# Exploring a minibinder's interface with Jg14371

The target is the Jg14371 protein of Pararge aegeria aegeria, or possibly one domain of it.

Target sequence: MTEHFGTGSMLLKMGIFDDPTCRACNEDVESMEHLLRECDGLAKKRLELLGVAYPQPEDYCASNLKASIKLLEWIFEAI

Starting minibinder sequence: DDFDEIIKKYKKILKKKKLSSKELSKLFMELIKDVFKALKKEIKKNPKKVKKIIKKAIKIMIEILKLMLEILKNQ

Every structure and binding outcome here comes from computation, not from experiment.

## 1. S25A, K51E and I54L

What happens when the binder takes S25A in helix 2, with K51E and I54L in helix 3?

The variant ranks worse, so the starting design remains the parent sequence, on which the next variant is built. Originally, S25 touches target C61 and hydrogen-bonds to the backbone of target A62, while K51 and I54 meet target I79. The variant cannot be placed reliably on the target, leaving the cause unclear.

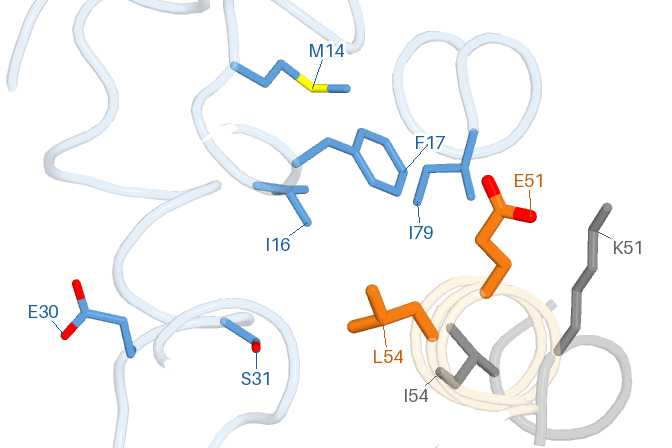
I54L and K51E are shown near target E30, S31 and I79, with old side chains gray, new ones orange and target residues blue. Throughout, dashed lines are the polar contacts of just the one model drawn; the discussion ignores those that don't recur across predictions.

## 2. F28I

How does helix 2 respond when F28I replaces an aromatic ring with a smaller, branched side chain?

The mutation is predicted to boost binding and enters the parent sequence. F28 lies against target Y60, L65 and S68, whereas I28 meets target Y60 and C61. Binder F36 loses contact with target S31. The compact isoleucine may simply fit this patch more comfortably.

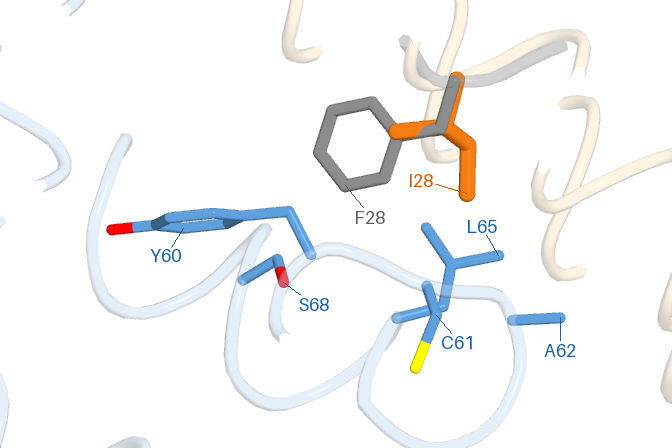
F28I is shown beside target Y60, C61, L65 and S68.

## 3. L72V

What does L72V, a shortening near the end of helix 3, do?

This variant is expected to be a weaker binder and is set aside. Valine keeps leucine's contact with target A62 and adds target L65, while binder I54 gains target I79. These added contacts do not explain the decline, though valine's lower preference for helices might.

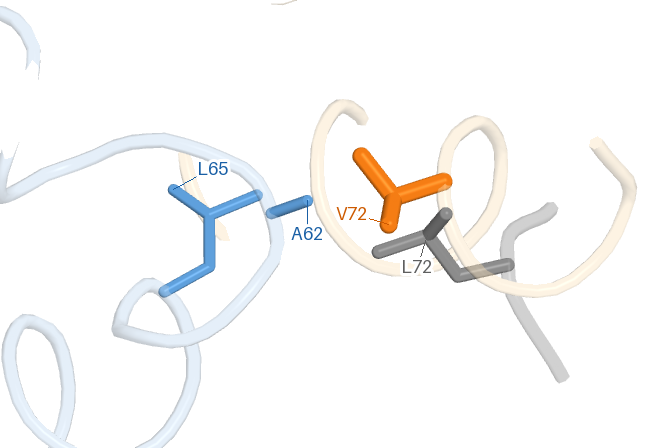
L72V appears with target A62 and L65.

## 4. M68L

Does M68L, exchanging one hydrophobic residue for another in helix 3, matter?

It is disfavored by the calculation, so M68 stays. Either side chain only grazes target L65, but the binder shifts. It gains contacts with target A62 and V29, while binder S25 and K51 lose their hydrogen bonds to the target backbone. The cost may therefore arise away from the mutation.

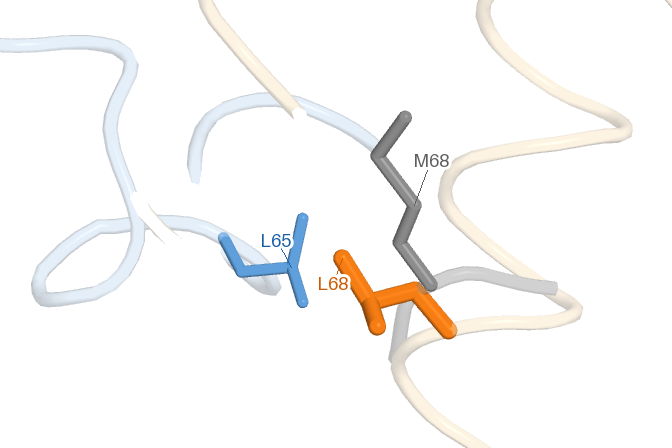
M68L is drawn next to target L65.

## 5. S25H, L39K and K51E

How do S25H and L39K in helix 2 fare alongside K51E in helix 3?

Together they are expected to reduce affinity, and none is kept. K39 preserves leucine's contact with target M32 and adds hydrogen bonds to target D28 and S31. However, H25 trades target C61 and A62 for E58, and E51 loses lysine's hydrogen bond to target I79. The losses plausibly outweigh the gains, but no single mutation can be blamed.

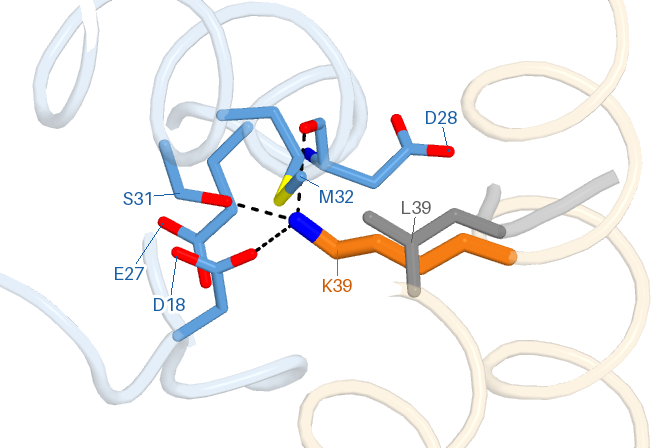
L39K is shown among target D28, S31 and M32.

## 6. K55V

What follows when K55V puts a short hydrophobic residue in helix 3?

It is predicted to diminish binding sharply, and the parent sequence keeps K55. Valine still touches target F76 and I79, but its side chain cannot make lysine's hydrogen bond to the F76 backbone. Binder I58 also loses target L72. Lysine seems to suit this site because its long hydrocarbon stem ends in a hydrogen-bond donor.

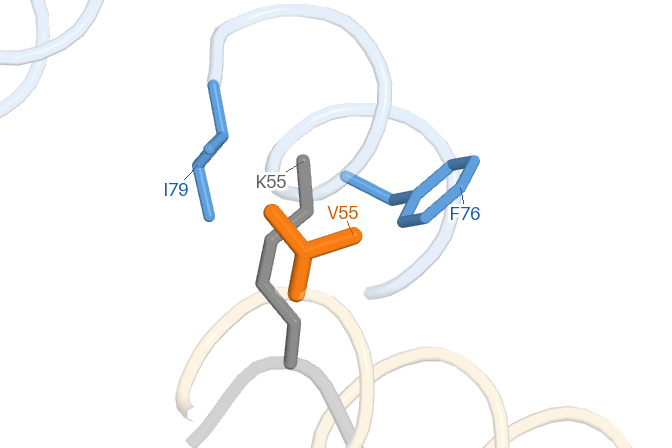
K55V appears beside target F76 and I79.

## 7. I32L, K55A and K66Y

What about I32L in helix 2, combined with K55A and K66Y in helix 3?

The combination ranks worse and is dropped. L32, like isoleucine, only brushes target L36 and Y60. A55 still touches target F76 but loses the hydrogen bond, along with the contact with target I79. Y66 stays against target I69 while replacing a salt bridge to target E73 with a hydrogen bond. The binder also shifts, so several causes are possible.

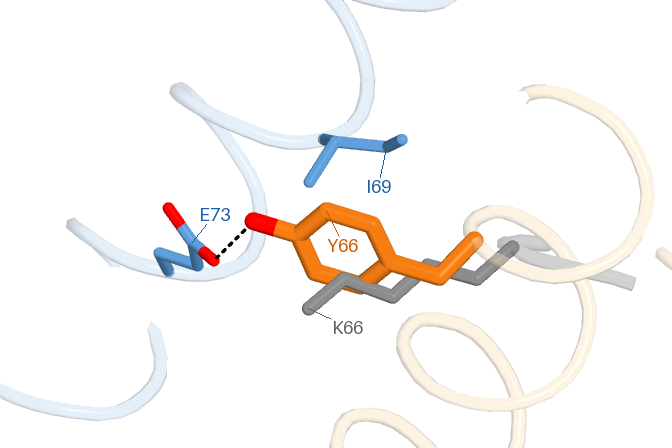
K66Y is shown with target I69 and E73.

## 8. M29V, V50K and I58Y

Where does the design land with M29V in helix 2, plus V50K and I58Y in helix 3?

It is expected to be a weaker binder, leaving the parent sequence unchanged. Position 29 remains at the fringe of target P57, and K50 reaches target D28. Y58 adds target I75 and I79 to isoleucine's contacts with target M32, L72 and F76. Meanwhile, binder K51 loses its hydrogen bond to target I79, which may offset the broader packing.

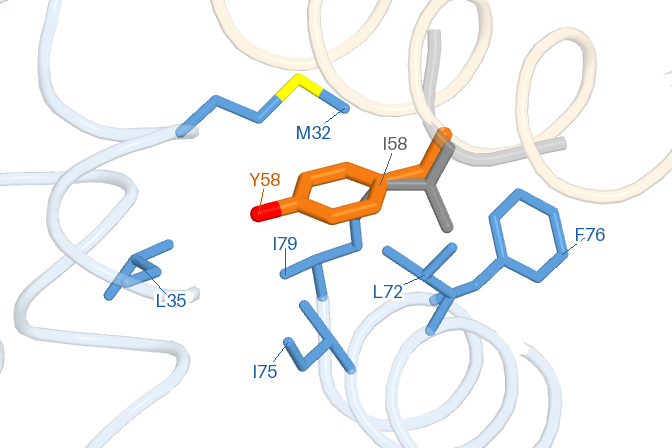
I58Y is drawn among target M32, L72, I75, F76 and I79.

## 9. I28L, K51R and K66E

What comes of joining I28L in helix 2 to K51R and K66E in helix 3?

The calculation strongly disfavors this variant, and it is discarded. In the parent sequence, I28 meets target Y60 and C61, K51 bonds to target I79, and K66 pairs with target E73. Glutamate at binder position 66 could repel E73, but with no trustworthy model of the complex, that is conjecture.

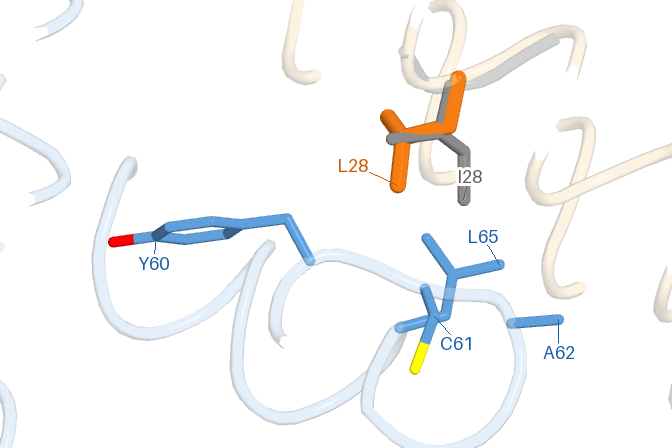
I28L is shown near target Y60, C61, A62 and L65, with the variant laid onto the earlier design's pose.

## 10. K51R

And what does K51R do alone?

It is expected to enhance affinity and joins the parent sequence. Arginine retains the hydrogen bond to the backbone of target I79, although lysine's packing against that residue disappears. The contacts offer no clear explanation, but arginine's broad charged tip may allow better bonding geometry. A mutation from a losing combination can still help by itself.

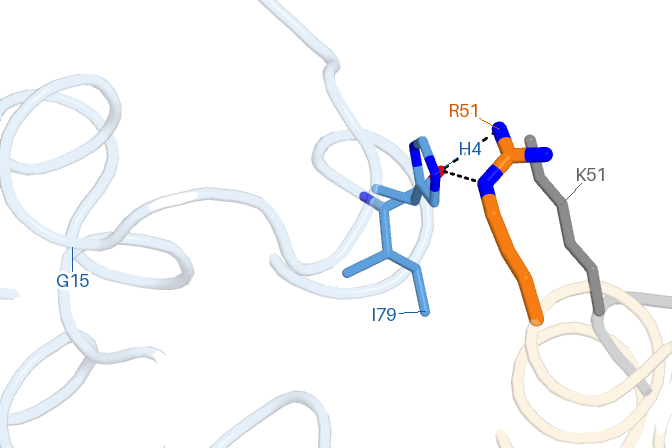
K51R appears with target H4, G15 and I79.

## 11. L39Q

How does a polar amide fare in place of leucine, with L39Q in helix 2?

The variant ranks better and becomes the parent sequence. Q39 keeps the contact with target M32 and adds a hydrogen bond to its backbone. Binder V35 and A57 also meet M32, and binder V50 reaches target P20. Glutamine probably helps by satisfying a polar backbone group while preserving the packing.

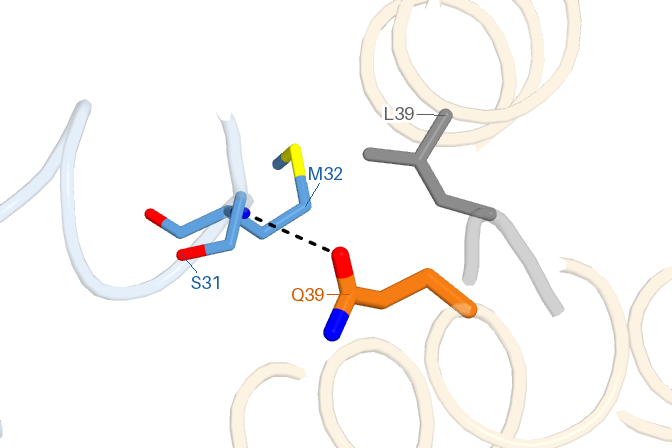
L39Q is shown beside target S31 and M32.

## 12. S21A

Does removing a hydroxyl from helix 2 through S21A make a difference?

The variant ranks about the same, so the parent sequence stands. Serine and alanine both merely skim target A62, suggesting that the hydroxyl contributes little.

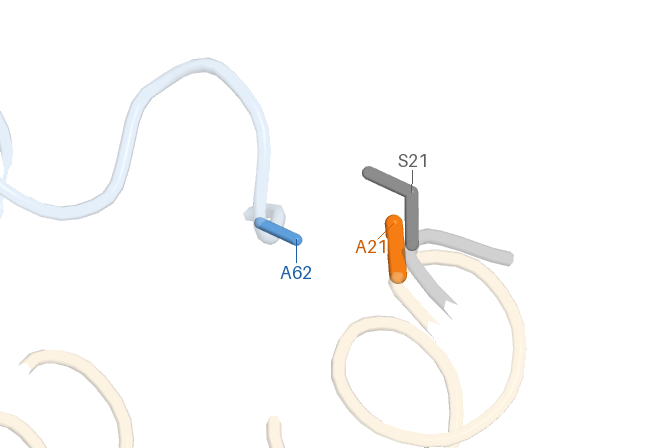
S21A is drawn near target A62.

## 13. Q39R, I54E and L65H

What if Q39R in helix 2 accompanies I54E and L65H in helix 3?

The set is expected to reduce affinity greatly and is not kept. R39 loses glutamine's hydrogen bond to target M32. E54 bonds to that backbone instead, but gives up isoleucine's packing with target E30 and M32. H65 keeps target L65 and I69 and adds L72. Placing polar groups against hydrophobic surface, and an acid near target E30, may be costly, though the effects cannot be separated.

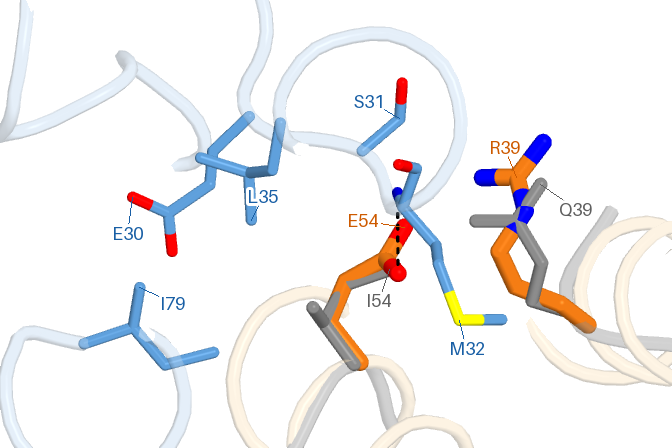
I54E and Q39R are shown with target E30, S31 and M32.

## 14. M61L

How does helix 3 take to the branched side chain of M61L?

The mutation is predicted to diminish binding, so M61 remains. Methionine reaches target L36 and L72, while leucine keeps L72 but exchanges L36 for target M32. Binder K48 gains target F17. Methionine's longer, flexible chain may fill this hydrophobic site better.

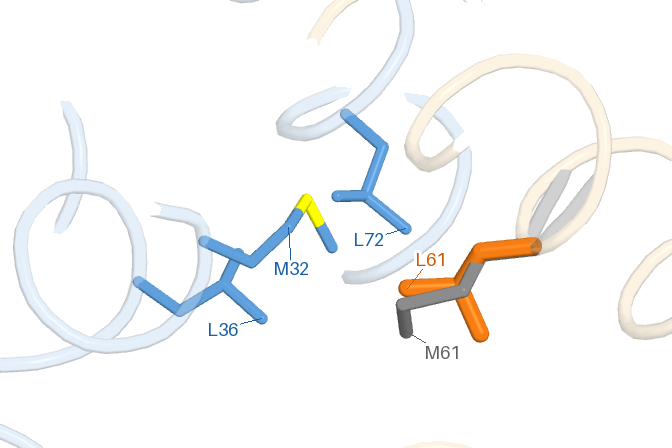
M61L appears among target M32, L36 and L72.

## 15. I54Y

What is the effect of adding an aromatic ring to helix 3 with I54Y?

It is disfavored by the calculation, and I54 stays. Isoleucine lies across target E30, S31 and M32, whereas tyrosine engages only S31, albeit with a hydrogen bond to its backbone. Contacts elsewhere also rearrange. A close fit along this stretch appears to matter more than the extra bond.

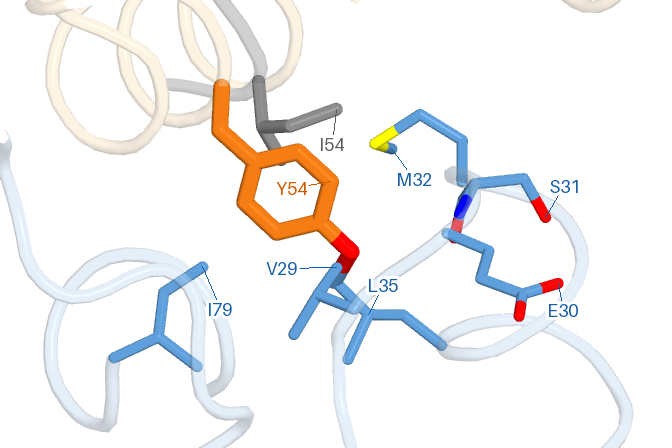
I54Y is shown against target E30, S31 and M32.

## 16. M68K

What happens when M68K introduces a positive charge into helix 3?

Predicted binding is essentially unchanged, and the mutation is not adopted. Lysine sits more firmly against target L65 than methionine does, and the binder gains contacts with target L35 and S68. Binder S25, however, lets go of target C61 and A62, and binder I28 leaves target Y60. These changes may cancel.

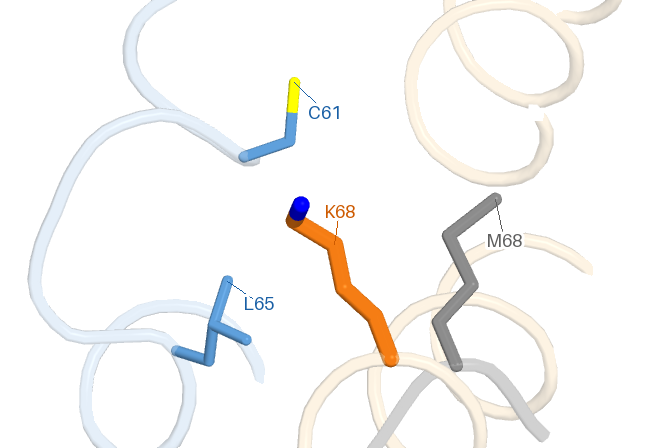
M68K is drawn with target C61 and L65.

## 17. I7A, S21A and I32Q

How does I7A in helix 1 combine with S21A and I32Q in helix 2?

The variant is expected to be a stronger binder, and all three mutations enter the parent sequence. Position 7 has no lasting target contact before or after, and position 21 loses its faint one with target A62. Position 32 moves from target Y60 to P57. Binder I43 gains target V29 and S31, and binder P47 gains target D18, although other contacts go, including the hydrogen bond from binder S25. Better coverage of the target's loops may be responsible, but no individual mutation can take the credit.

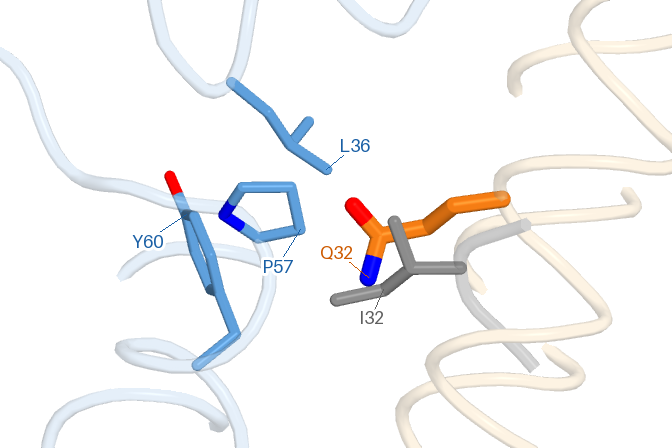
I32Q appears beside target L36, P57 and Y60.

## 18. E30Q, Q39S and I54L

What results from E30Q and Q39S in helix 2, together with I54L in helix 3?

This variant ranks far worse and is dropped. Binder position 30 makes no steady contact either way. The short S39 loses glutamine's packing and its hydrogen bonds to target M32 and E33. L54 retains target E30 and S31 but loses M32, L35 and I79. A looser hold around target M32 is the likely cause, through either mutation or both.

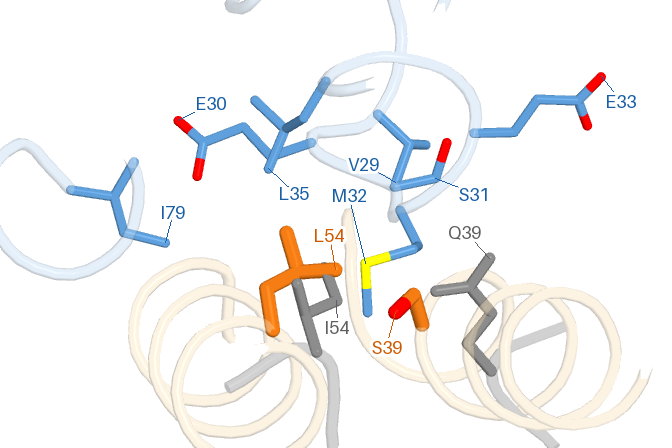
I54L and Q39S are shown around target S31, M32, E33, L35 and I79.

## 19. I58F

Does enlarging a hydrophobic residue in helix 3, through I58F, change the ranking?

The calculation has no real preference, so I58 is retained. Isoleucine touches target L72 and F76, and phenylalanine extends this to target M32, L35, L36, I75 and I79. Binder S25 regains its hydrogen bond, but Q39 loses its bond to target E33, and binder V35 and I43 lose contacts. The larger ring may gain locally what it costs elsewhere.

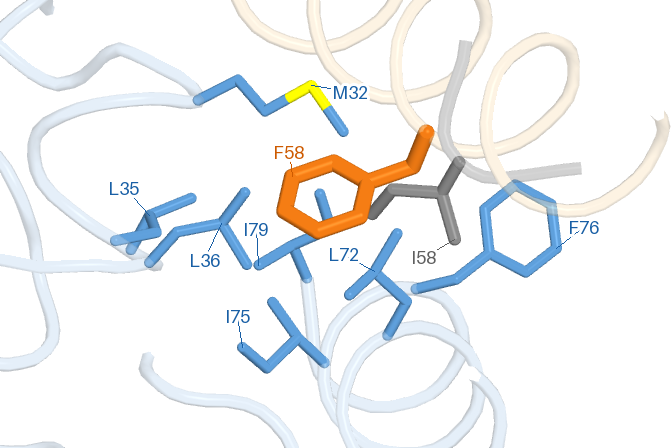
I58F is drawn among target M32, L35, L36, L72 and F76.

## What this target wants from a binder

The best design is variant 17, carrying I7A, S21A, F28I, I32Q, L39Q and K51R. It ranks far better than the starting design, and its interface is predicted with confidence.

Final sequence: DDFDEIAKKYKKILKKKKLSAKELSKLIMELQKDVFKAQKKEIKKNPKKVRKIIKKAIKIMIEILKLMLEILKNQ

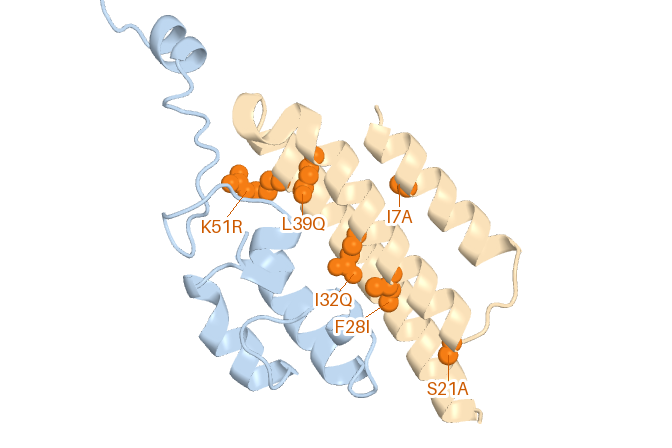
The final complex shows the target in pale blue and the binder in pale orange, with side chains that differ from the start as orange spheres.

The predictions favor a hydrophobic face on helix 3, where binder I54, I58, M61, I62, L65 and L69 cover a surface that includes target M32, L36, L65, I69, L72 and F76. Shape matters here. Methionine is preferred to leucine at binder position 61, and every variant replacing I54 ranks lower, although only I54Y is tested alone. Position 58 tolerates phenylalanine without benefit.

Around that face, the calculation favors long side chains that both pack and form polar bonds. Binder Q39 bonds to target M32 and E33, R51 ends up in a salt bridge with target E30, and K55 lies along target F76 and I79. At binder position 28, isoleucine is preferred to phenylalanine.

The predictions argue against shortening binder K55 or L72, and against leucine at position 68, where lysine is tolerated. Less certainly, since the evidence comes from combinations, they discourage replacing Q39 or placing acidic residues at binder positions 51, 54 and 66.